Client: The target is a PIN family toxin from a Chlorobiales bacterium: MKNYQIVVDTNVVISGVRSKDGASALLLERIGQANFTLNISIQLFLEYEEKLHEKTNLEKDEIEKLLAFIFGHATIYESVTRRRPLLSDADDEMIAELALEAKCDAIVTYNKRHFKEIEKFGIEVLNAKECLQQIGVIT

The starting nanobody is: QVQLQESGGGLVQPGGSLRLSCAASGSISGMKALGWYRQPPGKQREWVATILRGGLTAYADSVKGRFAISRDNAKNTVYLQMNDLKPEDTAVYYCNAYTRRSESWGQGTQVTVSS

Folding the sequences together gives this model.
Amino acid sequence: MKNYQIVVDTNVVISGVRSKDGASALLLERIGQANFTLNISIQLFLEYEEKLHEKTNLEKDEIEKLLAFIFGHATIYESVTRRRPLLSDADDEMIAELALEAKCDAIVTYNKRHFKEIEKFGIEVLNAKECLQQIGVIT
Amino acid sequence: QVQLQESGGGLVQPGGSLRLSCAASGSISGMKALGWYRQPPGKQREWVATILRGGLTAYADSVKGRFAISRDNAKNTVYLQMNDLKPEDTAVYYCNAYTRRSESWGQGTQVTVSS
Repeated sequence: MKNYQIVVDTNVVISGVRSKDGASALLLERIGQANFTLNISIQLFLEYEEKLHEKTNLEKDEIEKLLAFIFGHATIYESVTRRRPLLSDADDEMIAELALEAKCDAIVTYNKRHFKEIEKFGIEVLNAKECLQQIGVIT
Repeated sequence: QVQLQESGGGLVQPGGSLRLSCAASGSISGMKALGWYRQPPGKQREWVATILRGGLTAYADSVKGRFAISRDNAKNTVYLQMNDLKPEDTAVYYCNAYTRRSESWGQGTQVTVSS
């Protein structure tokens, strides 16, 4: 049974690590539970790894544990690169194409303006708090 | 850019086994992710399995428990052991390697599962 399908932009992952009491952290904690399905590509996953090393104080083994957790609970798709670009930024385009390929309900991001053009395809663009509200975890 | 070449495909009966190999033209020890994808007849290419540089593996639900990915860094080779093969496993199988900014694909090897 397919539940609420999301793609999570790297900035939400970074925010969740850097602020343990925030909505991003709660969303990350819920990965693998029945509220939603996280969709990734290998390229997005490797961006998570790169940015966790660049932008957080986590040790290497902590990053490896977080990545293993994500990898073990996510649905993985091939990155689709043959489409005409919808967005100008290549990293944003990667996320948008993944969301389209996986037929996601939402992209979860703190850079909503970057994804405005994707909403016409029936994909919501939410921050972490809005996503948690949508899936009934918070009010 | 590394070159990848798959081998080991063929015709097999349902329930049978095959082992695919993917030989790389250079070192694979620095590749962050190595994987197998497949393209069934008339369908888009789909993910099968990935092995990360640290050894963590993941599999598509359709192959969990039947397929095993491994790597031999000394031989610069990635393997896919396929057991209990089913007709729906029929596809061209592609090997792939990532370094975050760079992606290499093999040419593919045909696997056909038919009685």

Where do they meet?

Consultant: Every structure and binding effect here is computed rather than measured. Numbering runs sequentially along each chain, not by an antibody scheme. The binder's CDR loops cover a largely hydrophobic helical patch that includes target Ile42, Phe45, Leu46 and Phe71, with Glu50 at its edge. Its framework meets target Ile76 and Glu78.

Client: Which better describes Ala33Gln: a stronger binder than the starting design, or a weaker one?

Consultant: A far weaker one, by prediction. Ala33, in the binder's CDR1, only grazes target Ile42. Glutamine may be too large for that spot, but the mutant has no reliable pose to confirm it.

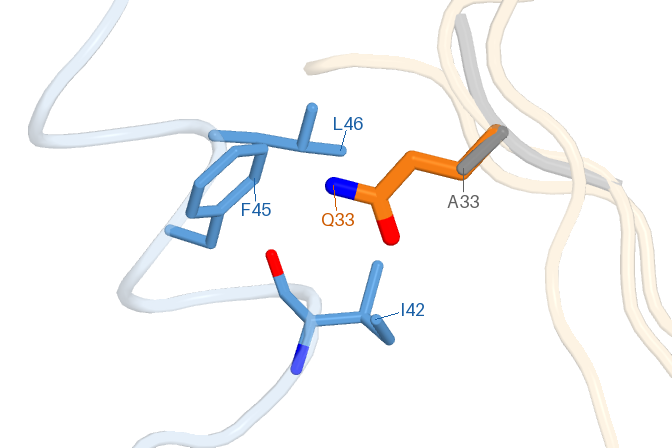
Ala33Gln laid onto the earlier pose, with the old side chain gray, the new one orange, and target Ile42, Phe45 and Leu46 blue. Dashes in these pictures mark polar contacts in a single prediction; a bond that most other predictions lack is treated as absent in the text.

Client: If Ala33Pro went in, would the complex be more or less stable?

Consultant: Much less stable in the model, again with no dependable pose. Proline restricts the backbone and lacks an amide hydrogen, so it may distort the binder beside target Ile42.

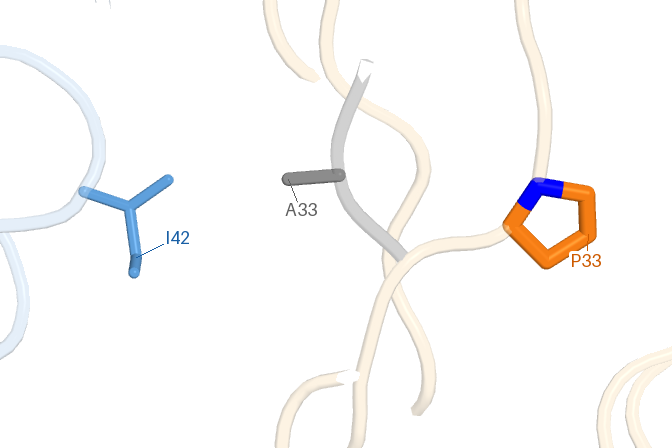
Ala33Pro laid onto the earlier pose beside target Ile42.

Client: Does Thr50Asp gain or lose affinity?

Consultant: It loses a great deal of predicted affinity. Binder Thr50, in CDR2, rests against target Ile42 and Phe71, whereas the mutant cannot be placed with confidence. Burying a charge against those nonpolar groups is probably costly.

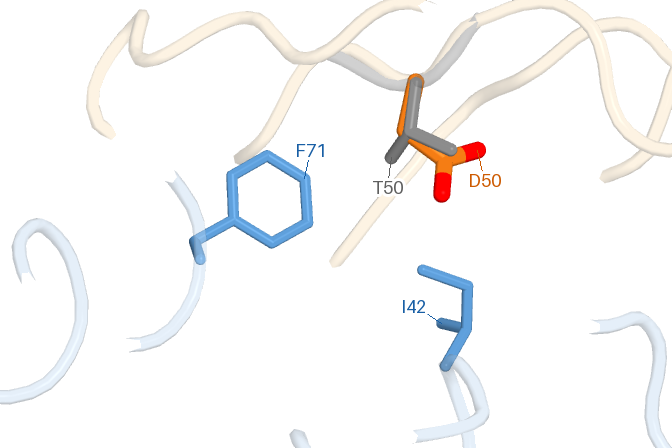
Thr50Asp laid onto the earlier pose near target Ile42 and Phe71.

Client: Any binding benefit from Gly54Ser?

Consultant: Yes, a predicted benefit, and it becomes the running best. Neither residue at this CDR2 position keeps contact with the target. Elsewhere, binder Tyr37 gains a hydrogen bond to target Glu78, and binder Tyr37 and Arg45 settle against target Val80. Serine may steady the loop, though that is an inference.

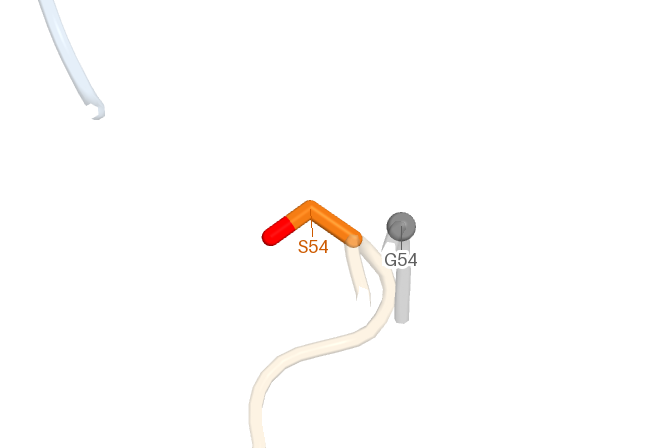
Gly54Ser, with no target residue close enough to draw.

Client: Is Ala33Leu/Thr57Pro/Tyr98Trp a stronger binder than the running best, or a weaker one?

Consultant: It is predicted to be far weaker. Beforehand, binder Ala33 brushes target Ile42 and Leu46, CDR2's Thr57 brushes target Phe71, and CDR3's Tyr98 lies against target Ile42, Gln43 and Leu46. Afterwards there is no trustworthy pose. Added bulk or a strained backbone could be responsible, and no single mutation can be blamed.

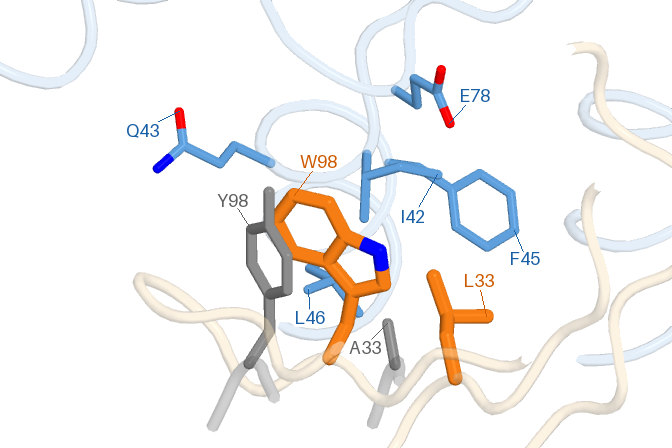
Tyr98Trp and Ala33Leu with target Ile42, Gln43, Phe45, Leu46 and Glu78.

Client: Would Leu56Met/Ala58Pro/Arg101Ser make the complex more or less stable?

Consultant: Far less stable, as computed. In the running best, CDR2's Leu56 touches target Ala68 and Phe71, binder Ala58 also meets that ring, and CDR3's Arg101 forms a salt bridge with target Asp91. The mutant finds no convincing pose. Serine removes a charge and proline may bend CDR2, but the effects cannot be separated.

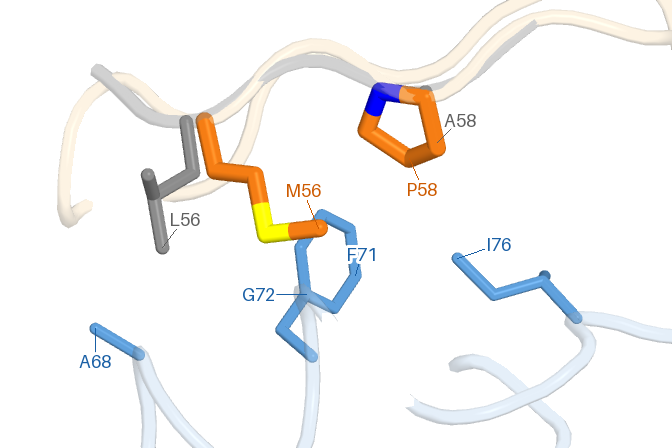
Leu56Met and Ala58Pro laid onto the earlier pose near target Ala68, Phe71, Gly72 and Ile76.

Client: Does Tyr98Arg gain or lose affinity against the running best?

Consultant: It gains a great deal of predicted affinity and is carried forward with Gly54Ser. The tyrosine lies against target Ile42, Gln43 and Leu46. Arginine keeps the Ile42 contact and adds a salt bridge to target Glu78, while binder Arg100 settles against target Leu46, Glu47 and Glu50. A long aliphatic stem with a positive tip seems well suited to a place where hydrophobic surface borders an acid.

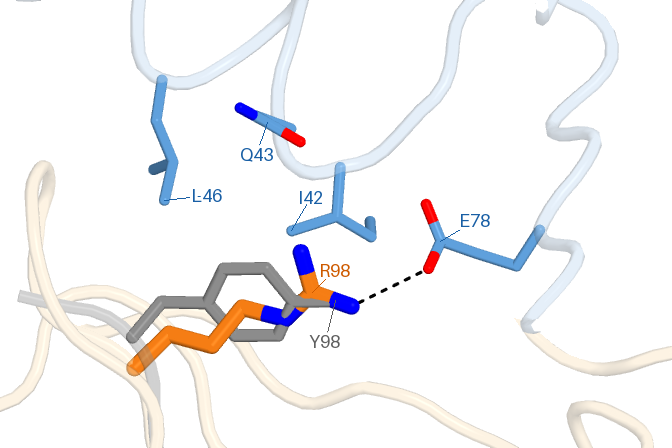
Tyr98Arg with target Ile42, Gln43, Leu46 and Glu78.

Client: Any binding benefit from Met31Gln?

Consultant: No benefit and no harm is predicted, so the running best stands. Neither side chain at this CDR1 position makes lasting contact with the target, which fits the indifference.

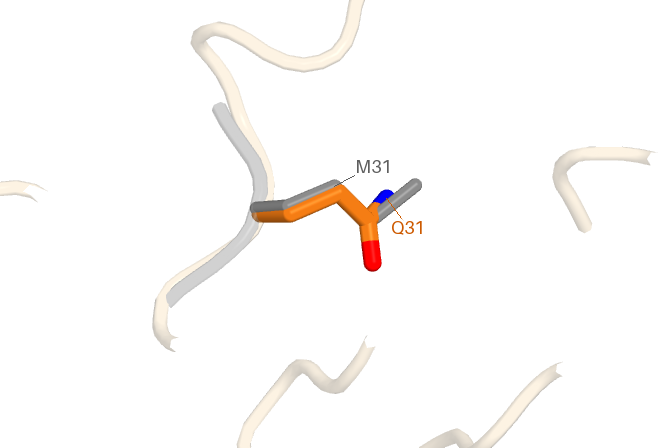
Met31Gln, with no target residue within drawing range.

Client: Which describes Leu52Ala: a stronger binder or a weaker one?

Consultant: A much weaker one in the model. Binder Leu52, in CDR2, presses on target Phe45 and Phe71, while alanine scarcely reaches Phe45. The hydrogen bond from binder Gln44 to target Thr81 also goes, as does the salt bridge from binder Arg101 to target Glu50. Shortening the side chain probably leaves a gap beside the aromatic rings.

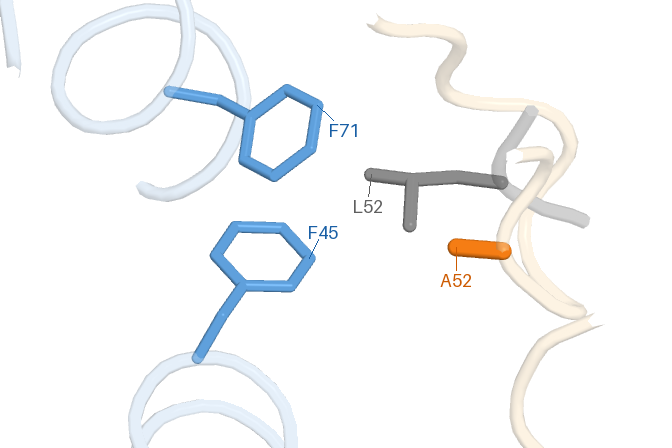
Leu52Ala with target Phe45 and Phe71.

Client: If Ala58Glu went in, would the complex be more or less stable?

Consultant: Less stable, by prediction. Binder Ala58 sits against target Phe71. Glutamate keeps that contact and reaches target Ile76, but binder Tyr37 loses target Val80. The extra reach likely fails to repay putting a carboxylate among nonpolar side chains.

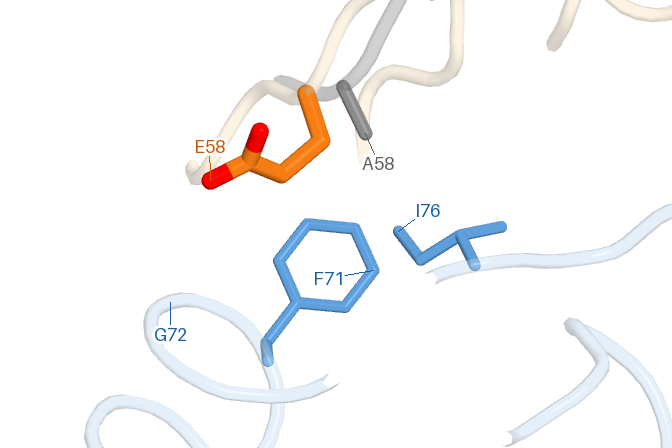
Ala58Glu with target Phe71, Gly72 and Ile76.

Client: Does Gly30Asp/Met31Gln/Arg53Ser gain or lose affinity?

Consultant: It gains predicted affinity, and all three mutations join the running best. Binder positions 30 and 31 in CDR1 and 53 in CDR2 hold no steady target contact before or after. Elsewhere, binder Thr99 gains a backbone hydrogen bond to target Gln43, while binder Arg100 comes near target Lys51, a potentially repulsive pairing. The benefit looks indirect. Met31Gln was neutral alone, but the credit within this combination remains unresolved.

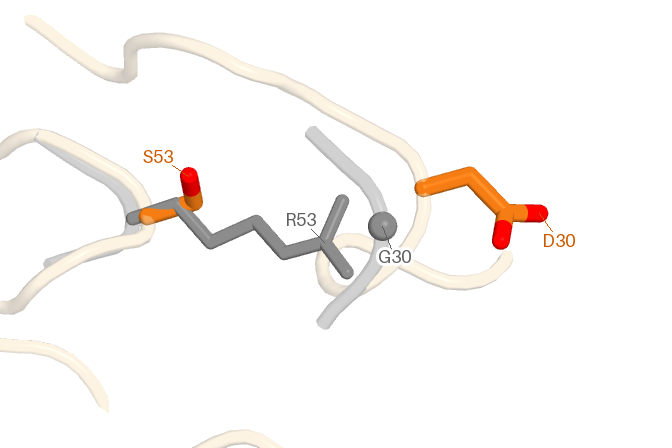
Arg53Ser and Gly30Asp, with no target residue near enough to show.

Client: Any binding benefit from Ala58Tyr?

Consultant: None; it is a large predicted liability. Where alanine meets only target Phe71, tyrosine also touches Phe45 and Ala68, and the pose shifts. Binder Arg45 gains a salt bridge to target Glu78, and binder Trp47 and Leu56 reach target Phe71 and Glu64, respectively. However, binder Tyr37 loses its hydrogen bond to target Glu78, and both it and Arg45 leave target Val80. The ring appears to lever the binder out of its better seat.

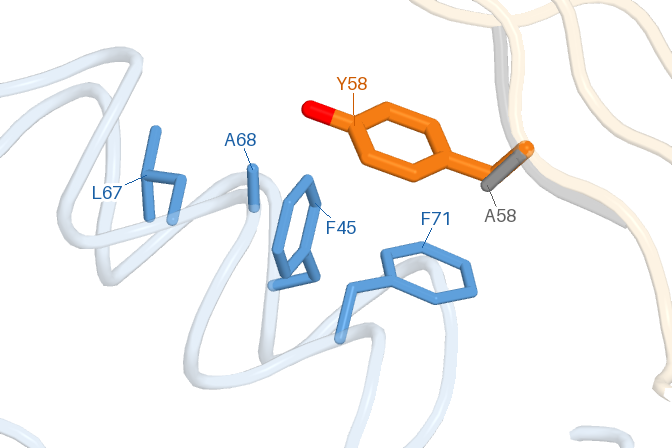
Ala58Tyr, with the old binder laid onto the new pose, near target Phe45, Leu67, Ala68 and Phe71.

Client: Is Thr50Ser a stronger binder than the running best, or a weaker one?

Consultant: Neither; it is predicted to bind about equivalently, so threonine stays. Both residues touch target Ile42, which gains contact with binder Leu52 and loses it with binder Arg98. Threonine's methyl group seems dispensable here.

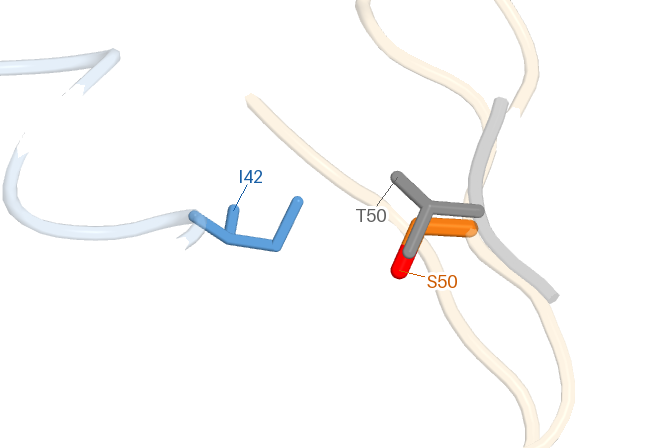
Thr50Ser beside target Ile42.

Client: Would Ala58Trp leave the complex more or less stable?

Consultant: Much less stable, as modelled. Tryptophan extends alanine's contact with target Phe71 to Ile40, Ile42, Phe45 and Ile76, but binder Leu52 loses its hold on Phe71. The indole probably crowds out a better arrangement, so touching more residues need not mean a better fit.

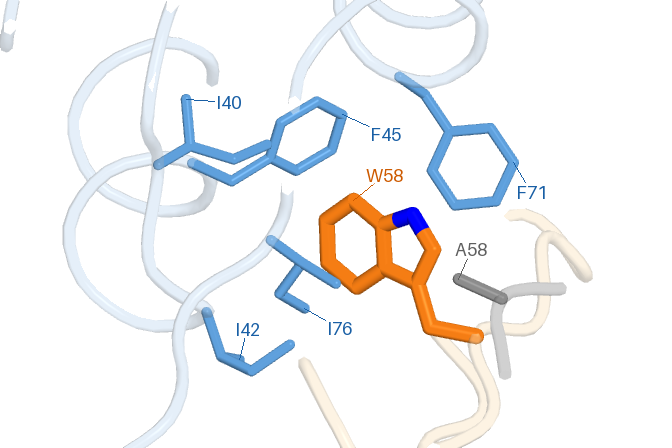
Ala58Trp with target Ile40, Ile42, Phe45, Phe71 and Ile76.

Client: Does Ile28Leu/Leu52Phe/Thr99Leu gain or lose affinity?

Consultant: Its predicted affinity falls sharply. Binder position 28, in CDR1, has no persistent target contact either way. Phe52 keeps leucine's contacts with target Phe45 and Phe71 and adds Ile42 and Leu46, while CDR3's position 99 loses its backbone hydrogen bond to target Gln43. Binder Leu56 picks up target Phe45, and binder Arg98 replaces Arg100 against target Leu46. Crowding or a disturbed CDR3 could explain the loss, but neither is isolated.

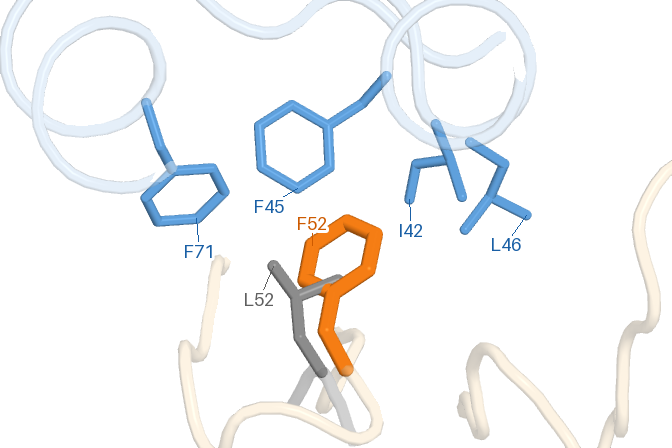
Leu52Phe with target Ile42, Phe45, Leu46 and Phe71.

Client: Any binding benefit from Ala33Thr?

Consultant: None; the prediction makes it a liability. Threonine sits more firmly on target Ile42 than alanine does, and binder Lys32 gains a salt bridge to target Glu49. Binder Arg100 also leaves target Lys51, but both it and Thr99 lose their backbone hydrogen bonds to target Gln43. Even modest bulk here may displace CDR3.

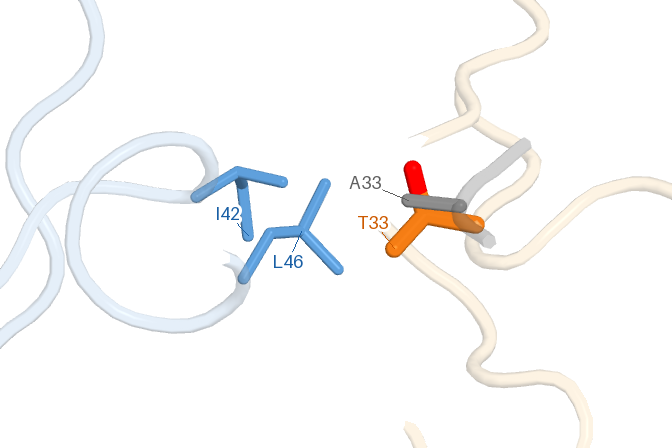
Ala33Thr with target Ile42 and Leu46.

Client: Which better describes Leu56Ile: stronger or weaker?

Consultant: Weaker, by prediction. Both isomers touch target Ala68 and Phe71, so the contacts do not explain the result. Branching closer to the backbone may simply fit less well.

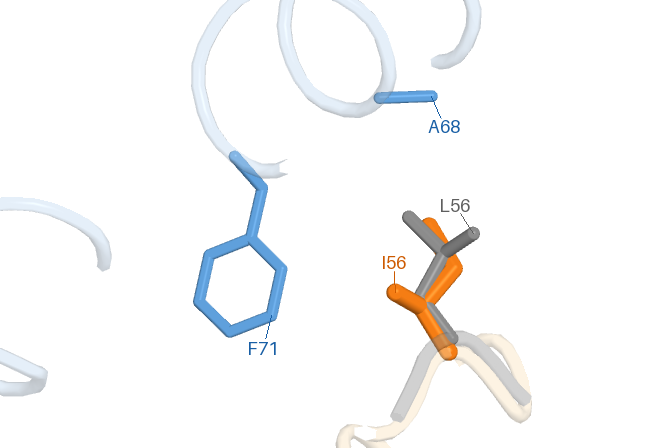
Leu56Ile with target Ala68 and Phe71.

Client: If Asp30Ser/Leu52Phe/Arg98Ala went in, would the complex be more or less stable?

Consultant: Less stable in the model. Binder position 30 still makes no steady contact, and Phe52 adds target Leu46 to leucine's contacts. Ala98 only skims target Ile42, Gln43 and Leu46, giving up arginine's hydrogen bond to Gln43 and salt bridge to Glu78.

The framework contacts rearrange too. Target Glu78 trades its hydrogen bond with binder Tyr37 for contacts with binder Arg45 and Trp105, binder Trp47 reaches target Phe71, and the packing against target Val80 is lost. Removing the arginine is a plausible cause, though it is not tested alone.

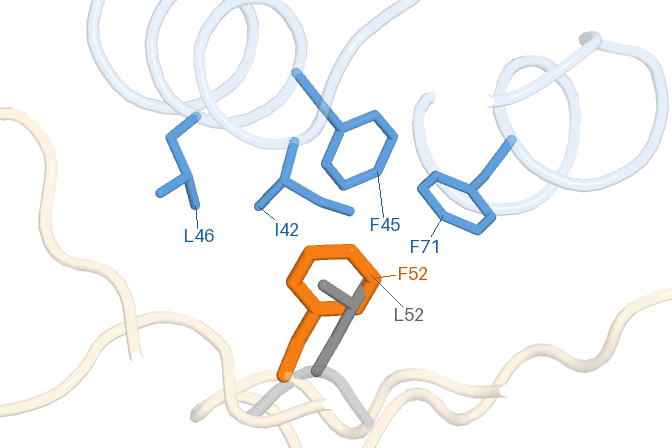
Leu52Phe among target Ile42, Phe45, Leu46 and Phe71.

Client: Which design comes out best overall?

Consultant: The one carrying Gly30Asp/Met31Gln/Arg53Ser/Gly54Ser/Tyr98Arg. It is predicted to bind far better than the start, with a confidently modelled interface. Its sequence is: QVQLQESGGGLVQPGGSLRLSCAASGSISDQKALGWYRQPPGKQREWVATILSSGLTAYADSVKGRFAISRDNAKNTVYLQMNDLKPEDTAVYYCNARTRRSESWGQGTQVTVSS

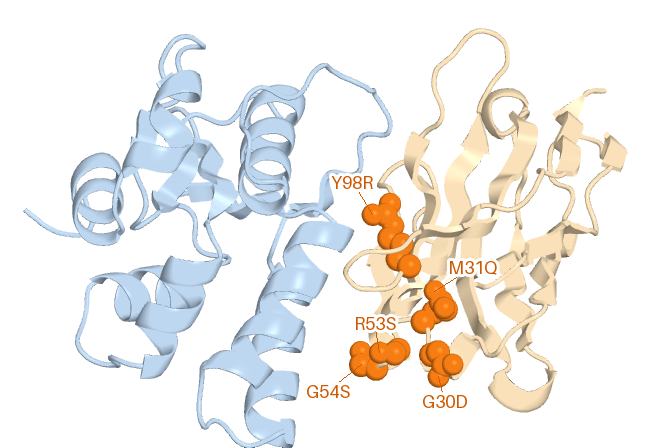
The whole final complex, with the target pale blue, the binder pale orange, and side chains that differ from the start as orange spheres.

Client: What does this target want from a binder?

Consultant: The predictions favor a closely fitted hydrophobic CDR2 and a positively charged CDR3. In CDR2, that means Leu52 against target Phe45 and Phe71, Leu56 against target Ala68 and Phe71, a small alanine at 58, and threonine or serine at 50 beside target Ile42.

In CDR3, they favor Arg98, spanning target Ile42, Gln43 and Glu78. The best model also pairs binder Arg100 with target Glu50 and Asp91, and has backbone hydrogen bonds from binder Thr99 and Arg100 to target Gln43. Framework residues Tyr37, Gln44, Arg45 and Trp47 cover the target stretch from Ile76 to Thr81. Loop positions outside the contact surface are worth varying, since changes there can help indirectly.

The predictions disfavor enlarging binder Ala33 or making it proline, placing an acid at binder position 50 or 58, shrinking Leu52, swapping Leu56 for isoleucine, and forcing an aromatic ring into position 58. On this hydrophobic patch, they reward fit over added bulk.